The target is HPr, a small bacterial phosphocarrier protein. Its site is a mostly helical surface, where a hydrophobic patch is bordered by polar and charged side chains.

Target sequence: MSTRTTTIAAASGLHARPAAMFVQAASKSGLAVTIGRPGETPVDARSILSVMGLGAKFGETVELSAEGDNADEVLDTLVANLQTDPEA

Starting antibody Fv: VH: EVQLVQSGAEVKKPGASVKVSCKASGYTFTDYGMHWVRQAPGQGLEWIGGILPIFDKTYYRRKFQGRVTMTADTSTSTVYMELSSLRSEDTAVYYCARILSVEGVSYLTPGYWGQGTLVTVSS VL: DVQVTQSPSSLSASVGDRVTITCRSSQSVDDLNVVSDLSWYLHKPGKAPQLLIYDVSKRASGVPDRFSGSGSGTDFTLTISSLQPEDFATYYCLQDYDFILTFGQGTKVEIK

The predicted pose of the binder on its target:
Amino acid sequence: MSTRTTTIAAASGLHARPAAMFVQAASKSGLAVTIGRPGETPVDARSILSVMGLGAKFGETVELSAEGDNADEVLDTLVANLQTDPEA
Amino acid sequence: EVQLVQSGAEVKKPGASVKVSCKASGYTFTDYGMHWVRQAPGQGLEWIGGILPIFDKTYYRRKFQGRVTMTADTSTSTVYMELSSLRSEDTAVYYCARILSVEGVSYLTPGYWGQGTLVTVSS
Amino acid sequence: DVQVTQSPSSLSASVGDRVTITCRSSQSVDDLNVVSDLSWYLHKPGKAPQLLIYDVSKRASGVPDRFSGSGSGTDFTLTISSLQPEDFATYYCLQDYDFILTFGQGTKVEIK
């Protein structure tokens, strides 16, 4: 299992378009990716309903986890996604 | 069981407005988006727009912006599409379509369809 | 605006034939900076459209396994491995791209 932590760069937080883009990237990775606040029960990053429900805000720290042969590459891509504000 | 039941056929004159309803049942109404798609006689399918409650957003195809409004009434689990300044080329069958899923990449994909509503615009 | 073009516009085939319909888009579904997916629909006169394929290649519930989807980027294919009498219909591909949905112009499949 690989993990990464990062902060949410989207000024609106992980909401609407930023959430949709993140969920799509996670879903297209082919891996079971989870996202959550450090130390809390994570949610499925491939579920738009769950990711919107997480309610992560601008500047908040989140933890990503995945398993698989390319998990590190997938997580690096998703971290880069979260470090970009698609609405800027 | 997901069911989408649309309002009945309408006949309108050019310049008027029409409001088509789509009553949903069998799922948690506020979790799933709804699209509107039409087919004019002899033409293909054309997406008009969609209302996505989980995002609190509504999206329209550019050619309809300014003439279309989509709204939802949570208390009746009903979505409405209102099209104004009607022209004869707006004669079509109008379908509502709920998104397939809130998971994966297909959370915008129309998955379940209403029976269609014929709107005829004639002078 | 996204442009989605199907080929052919129409075709005639016999029961048992393999049928291939292609869909080409001006915008890639693989663009990591945009939300996008590609799906396929069957539409018969007097009936609502029916989802066949979503996420490029996944069959919707209840869709026979003779229907398959493939492709990536901007080029996609719907294949019917053994055409049946009930497959007479018009077929559409649909791309969602950045929250806007665009149908191809349709392919009418006629059974001889």
């Amino acid at each position: 299992m690989s993990t990464r932590t990062t902060t949410i760069a989207a000024a609106s937080g992980l909401h609407a378009r930023p959430a949709a883009m993140f969920v799509q990237a996670a879903s297209k990775s082919g891996l079971a990716v989870t996202i959550g606040r450090p130390g809390e029960t994570p949610v499925d990053a491939r579920s738009i309903l769950s990711v919107m429900g997480l309610g992560a805000k601008f500047g908040e720290t989140v933890e990503l986890s995945a398993e698989g042969d390319n998990a590190d590459e997938v997580l690096d891509t998703l971290v880069a996604n979260l470090q970009t504000d698609p609405e800027a | 069981e997901v069911q989408l039941v649309q309002s009945g056929a309408e006949v309108k004159k050019p310049g008027a407005s029409v409001k088509v309803s789509c009553k949903a049942s069998g799922y948690t109404f506020t979790d799933y988006g709804m699209h509107w798609v039409r087919q004019a006689p002899g033409q293909g399918l054309e997406w008009i727009g969609g209302i996505l409650p989980i995002f609190d957003k509504t999206y329209y195809r550019r050619k309809f912006q300014g003439r279309v409004t989509m709204t939802a009434d949570t208390s009746t689990s009903t979505v409405y599409m209102e099209l104004s300044s009607l022209r004869s080329e707006d004669t079509a069958v109008y379908y509502c379509a709920r998104i397939l899923s809130v998971e994966g990449v297909s959370y915008l994909t129309p998955g379940y369809w209403g029976q269609g509503t014929l709107v005829t615009v004639s002078s | 605006d996204v442009q989605v073009t199907q080929s052919p516009s129409s075709l005639s085939a016999s029961v048992g034939d393999r049928v291939t319909i292609t869909c080409r888009s001006s915008q890639s579904v693989d663009d990591l900076n945009v939300v996008s997916d590609l799906s396929w629909y069957l539409h018969k006169p007097g009936k609502a459209p029916q989802l066949l394929i979503y996420d490029v290649s996944k069959r919707a519930s209840g869709v026979p396994d003779r229907f398959s989807g493939s492709g990536s980027g901007t080029d996609f294919t719907l294949t019917i491995s053994s055409l049946q009498p009930e497959d007479f219909a018009t077929y559409y591909c649909l791309q969602d791209y950045d929250f806007i949905l665009t149908f191809g112009q349709g392919t009418k499949v006629e059974i001889k």

Numbering is sequential along each chain. Antibody residues are marked heavy or light, and all others belong to HPr. Every structure and change in binding here is computed, not measured. Each round modifies the template, meaning the best design so far.

The first round puts isoleucine in place of heavy Val102, which lies against Leu49 and shares a backbone hydrogen bond with Ile48. If this change is introduced, binding is predicted to weaken. The variant cannot be placed reliably on HPr, so its contacts offer no explanation. Valine stays.

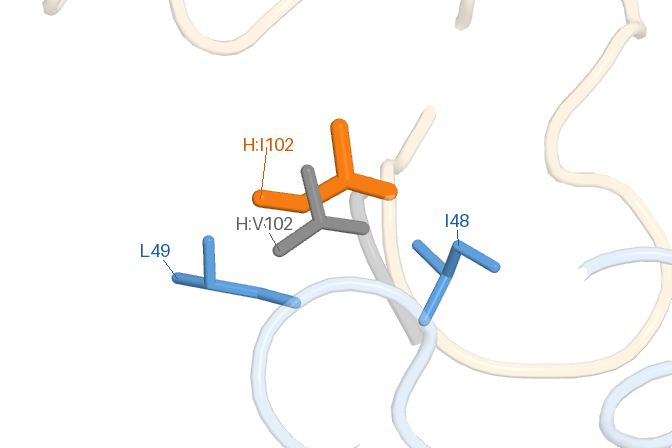
Isoleucine in place of heavy Val102 beside Ile48 and Leu49, with the old side chain gray, the new one orange and target residues blue. The close-ups each come from a single predicted structure, whose polar contacts are dashed; the text goes by what most predictions agree on, which may be fewer bonds.

Next comes serine in place of light Asp37, a CDR-L1 residue with no stable target contact. Predicted binding by this variant surpasses that of the template. Serine makes no stable contact either, and light Phe99 loses touch with Arg17, so the contacts leave the gain unexplained. The change is carried forward.

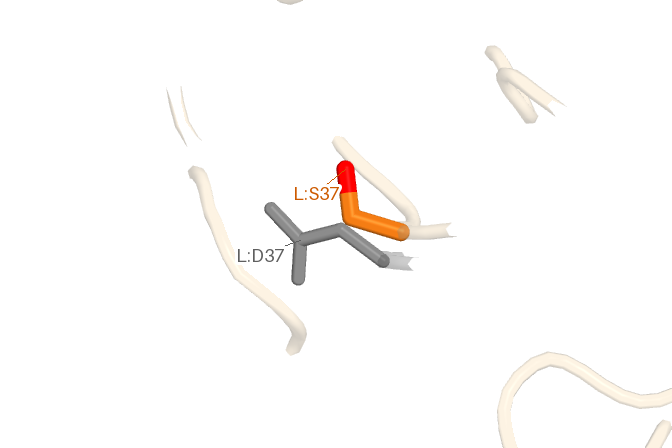
Serine in place of light Asp37, with no target residue close enough to draw.

Light Asp31 only grazes Gln24. Threonine in its place, compared with the template, produces equivalent computed binding. Threonine has no lasting contact, and heavy Ile54 parts from Leu49. The aspartate probably contributes little, and the template is unchanged.

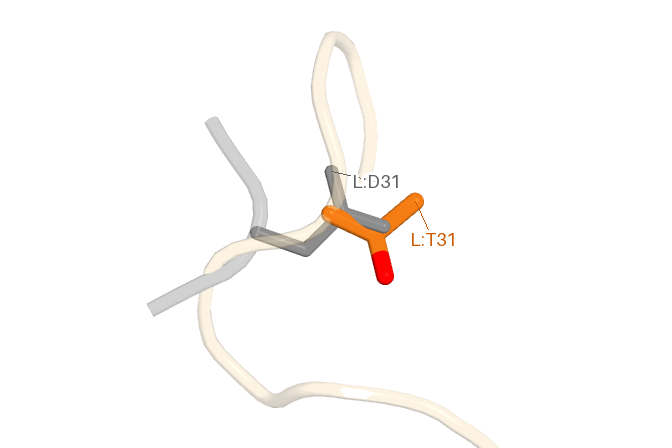
Threonine in place of light Asp31, with no target residue near enough to show.

Heavy Val105 rests against Gln24. When aspartate is modeled in its place, the stability of the complex is essentially unaffected. Aspartate meets Ser27, and light Phe99 regains Arg17. The backbone bond of heavy Val102 moves from Ile48 to Leu49, while that between heavy Gly104 and Arg46 disappears. These gains and losses may cancel. Valine is retained.

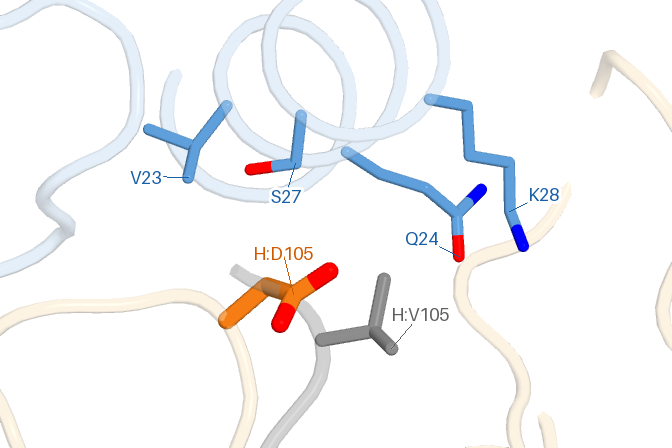
Aspartate in place of heavy Val105, with Val23, Gln24, Ser27 and Lys28.

The following round puts leucine in place of light Val35, which nestles against Ala20, Met21 and Gln24. In this variant, predicted recognition of HPr is poorer. Leucine keeps Ala20 and Gln24 but loses Met21, suggesting that a side chain branching farther from the backbone fits this helix less well. The change is dropped.

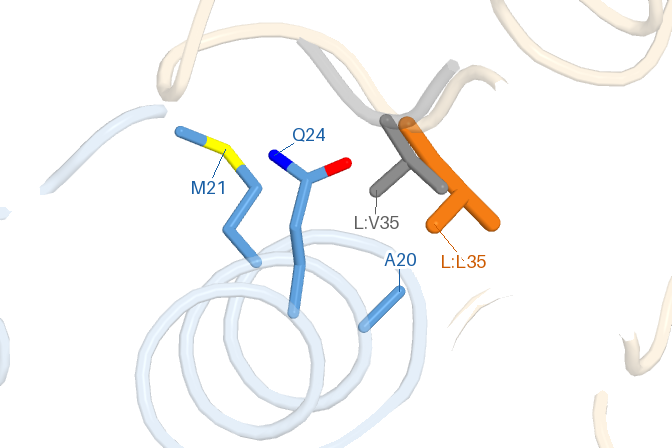
Leucine in place of light Val35, with Ala20, Met21 and Gln24.

Light Ser36 hydrogen-bonds to Gln24 through its backbone. If asparagine is introduced in its place, binding is expected to stay about the same. The bond persists, and light Phe99 picks up Arg17. A backbone contact plausibly tolerates either side chain. The template keeps serine.

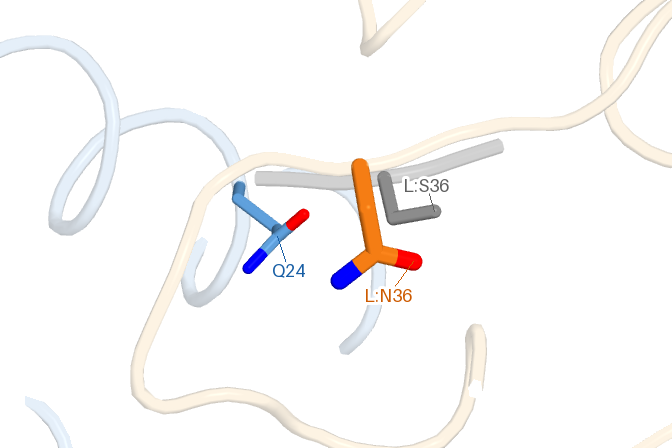
Asparagine in place of light Ser36, beside Gln24.

Next is phenylalanine in place of heavy Tyr107, which touches Ile48 and hydrogen-bonds to the backbone of Ala20. Computed binding by the variant exceeds that of the template. The bond goes with the hydroxyl, but the ring now sits against Ala20, Val23 and Ile48. Heavy Val102 adds packing with Ile48, heavy Val105 with Lys28, and light Phe99 with Arg17. This nonpolar patch seems to suit a bare ring better than a phenol, and phenylalanine joins the template.

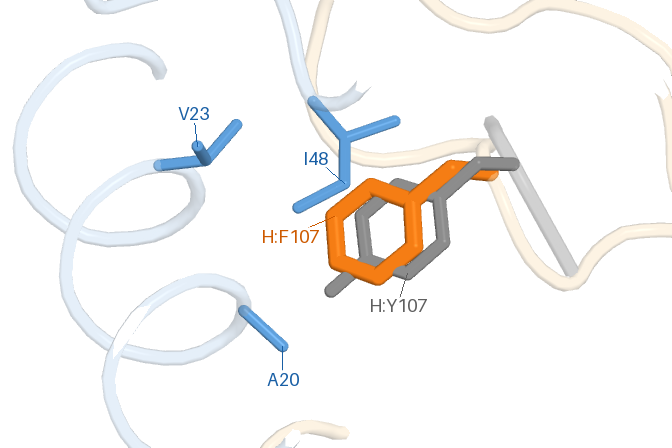
Phenylalanine in place of heavy Tyr107, with Ala20, Val23 and Ile48.

Heavy Val102 now touches both Ile48 and Leu49, while bonding to the Ile48 backbone. Threonine in its place, compared with the template, produces tighter predicted binding. The contacts are the same and do not account for the improvement, although threonine's similar shape may be why they survive. It is carried forward.

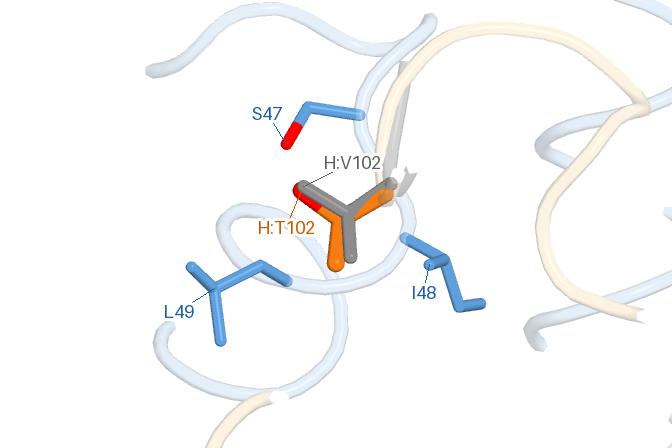
Threonine in place of heavy Val102, with Ser47, Ile48 and Leu49.

Light Asp98 forms a salt bridge with Arg17. When glutamate is modeled in its place, the complex is about as stable as before. The longer acid keeps the bridge and also lies against the arginine. The backbone of light Asn33 gains a hydrogen bond to Arg17, while light Val35 loses Gln24. Charge appears to matter more than length here. Aspartate stays.

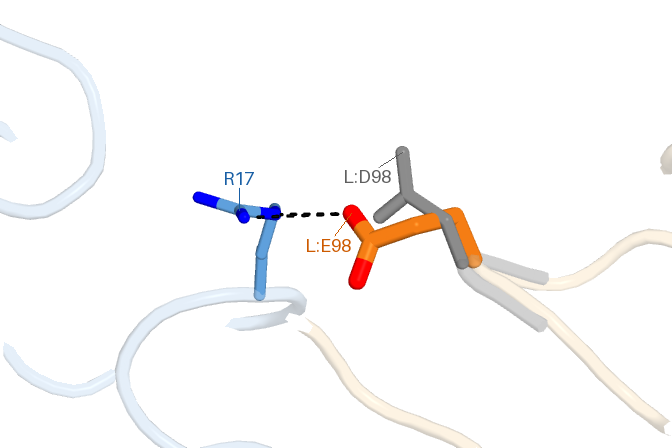
Glutamate in place of light Asp98, beside Arg17.

Another round puts isoleucine in place of light Val35, whose partners are still Ala20, Met21 and Gln24. In this variant, computed recognition is intact, at about the template's level. Isoleucine keeps those partners, though heavy Ile54 loses Leu49 and Met52. Like valine and unlike leucine, it branches at the beta carbon, which may preserve the fit against Met21. The change is not adopted.

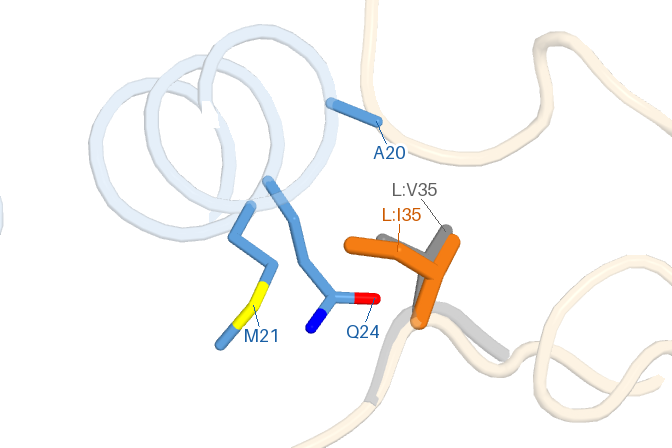
Isoleucine in place of light Val35, with Ala20, Met21 and Gln24.

Light Phe99 leans on Arg17 and Ala20. If tryptophan is introduced in its place, binding is predicted to weaken sharply. Tryptophan holds on to Ala20 but loses Arg17, perhaps because the larger indole cannot settle along the arginine's hydrocarbon stem. Phenylalanine remains.

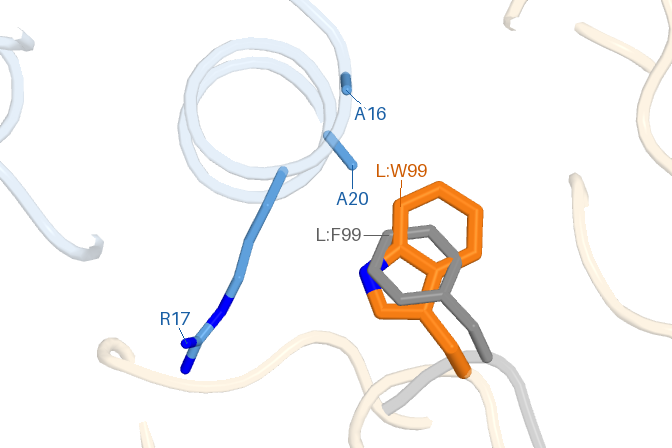
Tryptophan in place of light Phe99, with Ala16, Arg17 and Ala20.

Then comes glycine in place of light Asp98, the salt-bridge partner of Arg17. Predicted binding by this variant trails that of the template. Glycine has no stable contact, and heavy Ile54 loses Leu49 and Met52, although the light Asn33 backbone bonds to Arg17. Since glutamate is tolerated, the missing negative charge is the likely cause. The template keeps its acid.

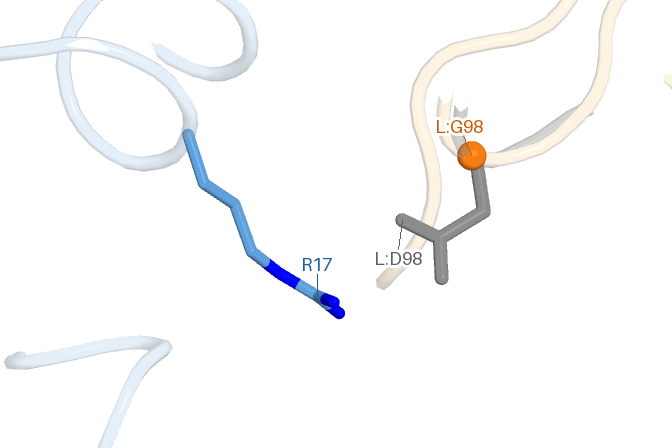
Glycine in place of light Asp98, with Arg17.

The next round combines isoleucine in place of heavy Thr58 with phenylalanine in place of heavy Thr102. The former threonine has no lasting target contact, whereas the latter touches Ile48 and Leu49 and bonds to the Ile48 backbone. Compared with the template, the pair produces tighter computed binding. Heavy Ile58 makes no stable contact, and heavy Phe102 keeps those of threonine. The ring may cover the hydrophobic side chains more fully, but neither change can be credited alone. Both enter the template.

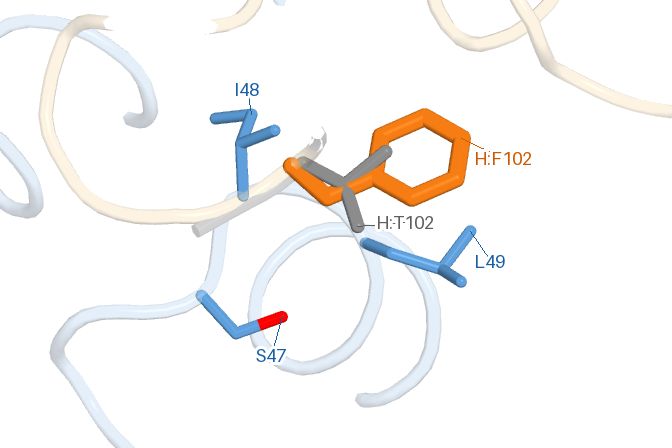
Phenylalanine in place of heavy Thr102, with Ser47, Ile48 and Leu49.

Light Ser36 still bonds to Gln24 through its backbone. When asparagine is modeled in its place on this newer template, stability is again essentially unaffected. The bond survives, supporting the idea that the main chain does the work here. Serine stays.

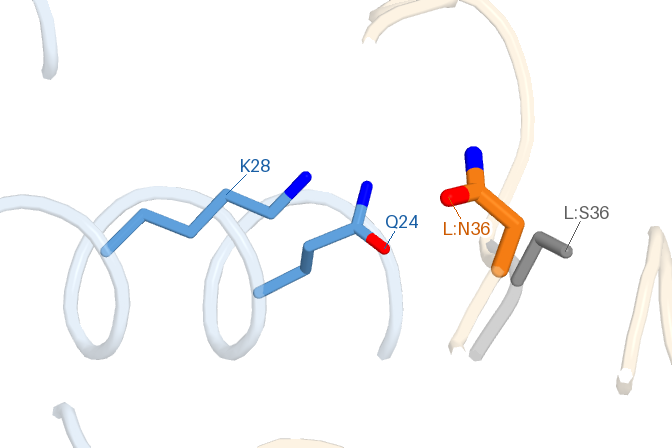
Asparagine in place of light Ser36, with Gln24 and Lys28.

Next is tryptophan in place of heavy Gly104, which shares a backbone hydrogen bond with Arg46. In this variant, predicted recognition is far poorer. Tryptophan reaches Val23, Gln24, Ser27 and Lys28, but the Arg46 bond is gone. Heavy Asp31 also loses Leu49, heavy Val105 loses Gln24, and heavy Phe107 loses Ala20. The bulk probably displaces CDR-H3 at a cost that the new contacts cannot repay. Glycine is retained.

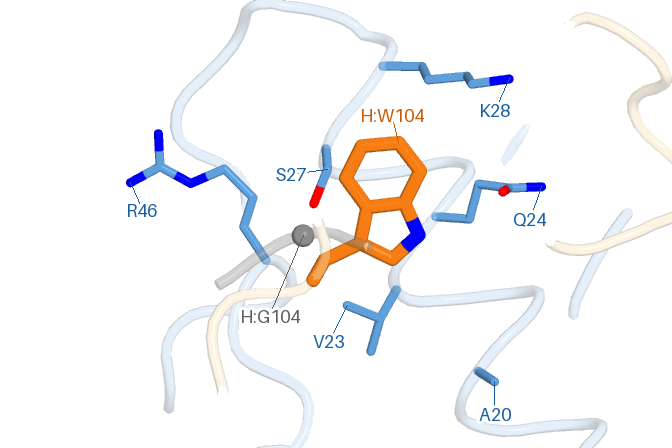
Tryptophan in place of heavy Gly104, with Ala20, Val23, Gln24, Ser27, Lys28 and Arg46.

Heavy Asp31 sits against Leu49. If serine is introduced in its place, binding is expected to stay about the same. Serine merely brushes the leucine, suggesting that this pairing of an acid with a hydrocarbon is worth little. The template is unchanged.

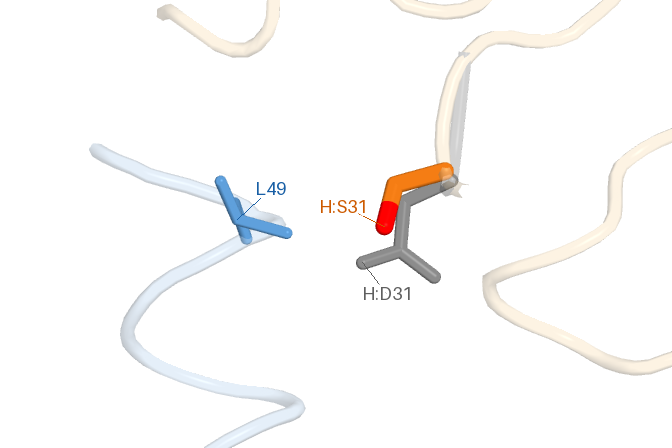
Serine in place of heavy Asp31, beside Leu49.

A further round puts glutamine in place of heavy Phe55, whose ring lies against Ala16, Ile48 and Met52. Computed binding by the variant falls behind that of the template. Glutamine keeps only Ala16, probably because a flexible polar amide covers this hydrophobic surface poorly. The change is dropped.

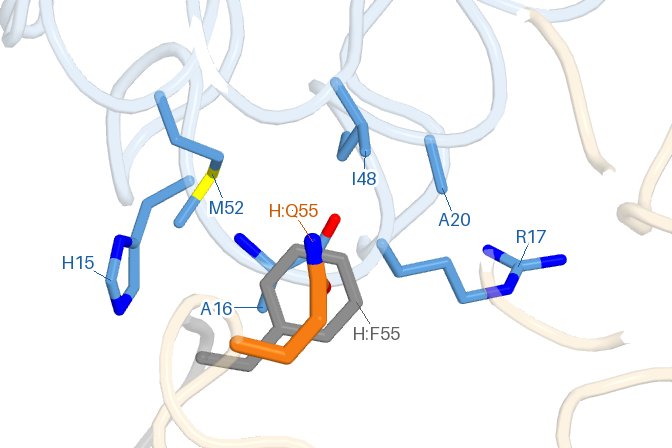
Glutamine in place of heavy Phe55, with His15, Ala16, Arg17, Ala20, Ile48 and Met52.

The best design overall carries serine in place of light Asp37, isoleucine in place of heavy Thr58, and phenylalanine in place of both heavy Val102 and heavy Tyr107. It is predicted to bind far better than the starting Fv, and its interface is modeled with confidence.

Final sequence: VH: EVQLVQSGAEVKKPGASVKVSCKASGYTFTDYGMHWVRQAPGQGLEWIGGILPIFDKIYYRRKFQGRVTMTADTSTSTVYMELSSLRSEDTAVYYCARILSFEGVSFLTPGYWGQGTLVTVSS VL: DVQVTQSPSSLSASVGDRVTITCRSSQSVDDLNVVSSLSWYLHKPGKAPQLLIYDVSKRASGVPDRFSGSGSGTDFTLTISSLQPEDFATYYCLQDYDFILTFGQGTKVEIK

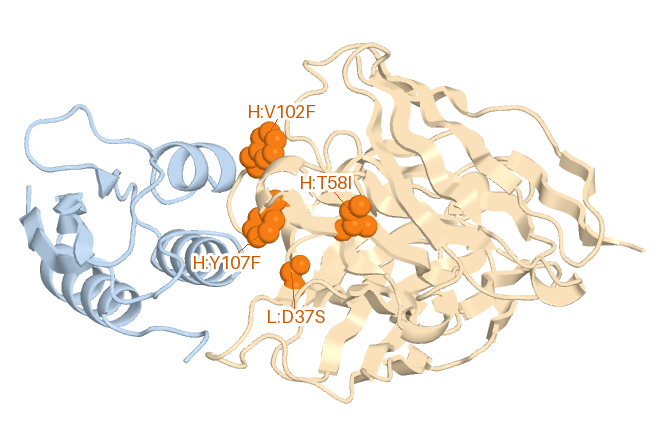
The whole final complex, with HPr pale blue, the antibody pale orange and side chains that differ from the start as orange spheres.

Against HPr, the predictions favor nonpolar cover for the patch around Ala16, Ala20, Ile48, Leu49 and Met52. Phenylalanine does better than glutamine at heavy 55 and better than tyrosine at heavy 107. Heavy 102 follows no simple rule of size or polarity: threonine helps and phenylalanine belongs to a favorable pair, both keeping the backbone bond to Ile48, while isoleucine does worse in the starting design.

Around that patch, they favor an acid at light 98 and phenylalanine at light 99 to engage Arg17, and a beta-branched valine or isoleucine at light 35 against Met21. The best design also keeps backbone hydrogen bonds from heavy Gly104 to Arg46 and from light Val34 and light Ser36 to Gln24. Serine is preferred to aspartate at light 37 despite having no stable contact, while heavy 31, heavy 105, light 31 and light 36 tolerate the changes tried. The predictions argue against leucine at light 35, against losing the acid at light 98, and most strongly against tryptophan at heavy 104 or light 99.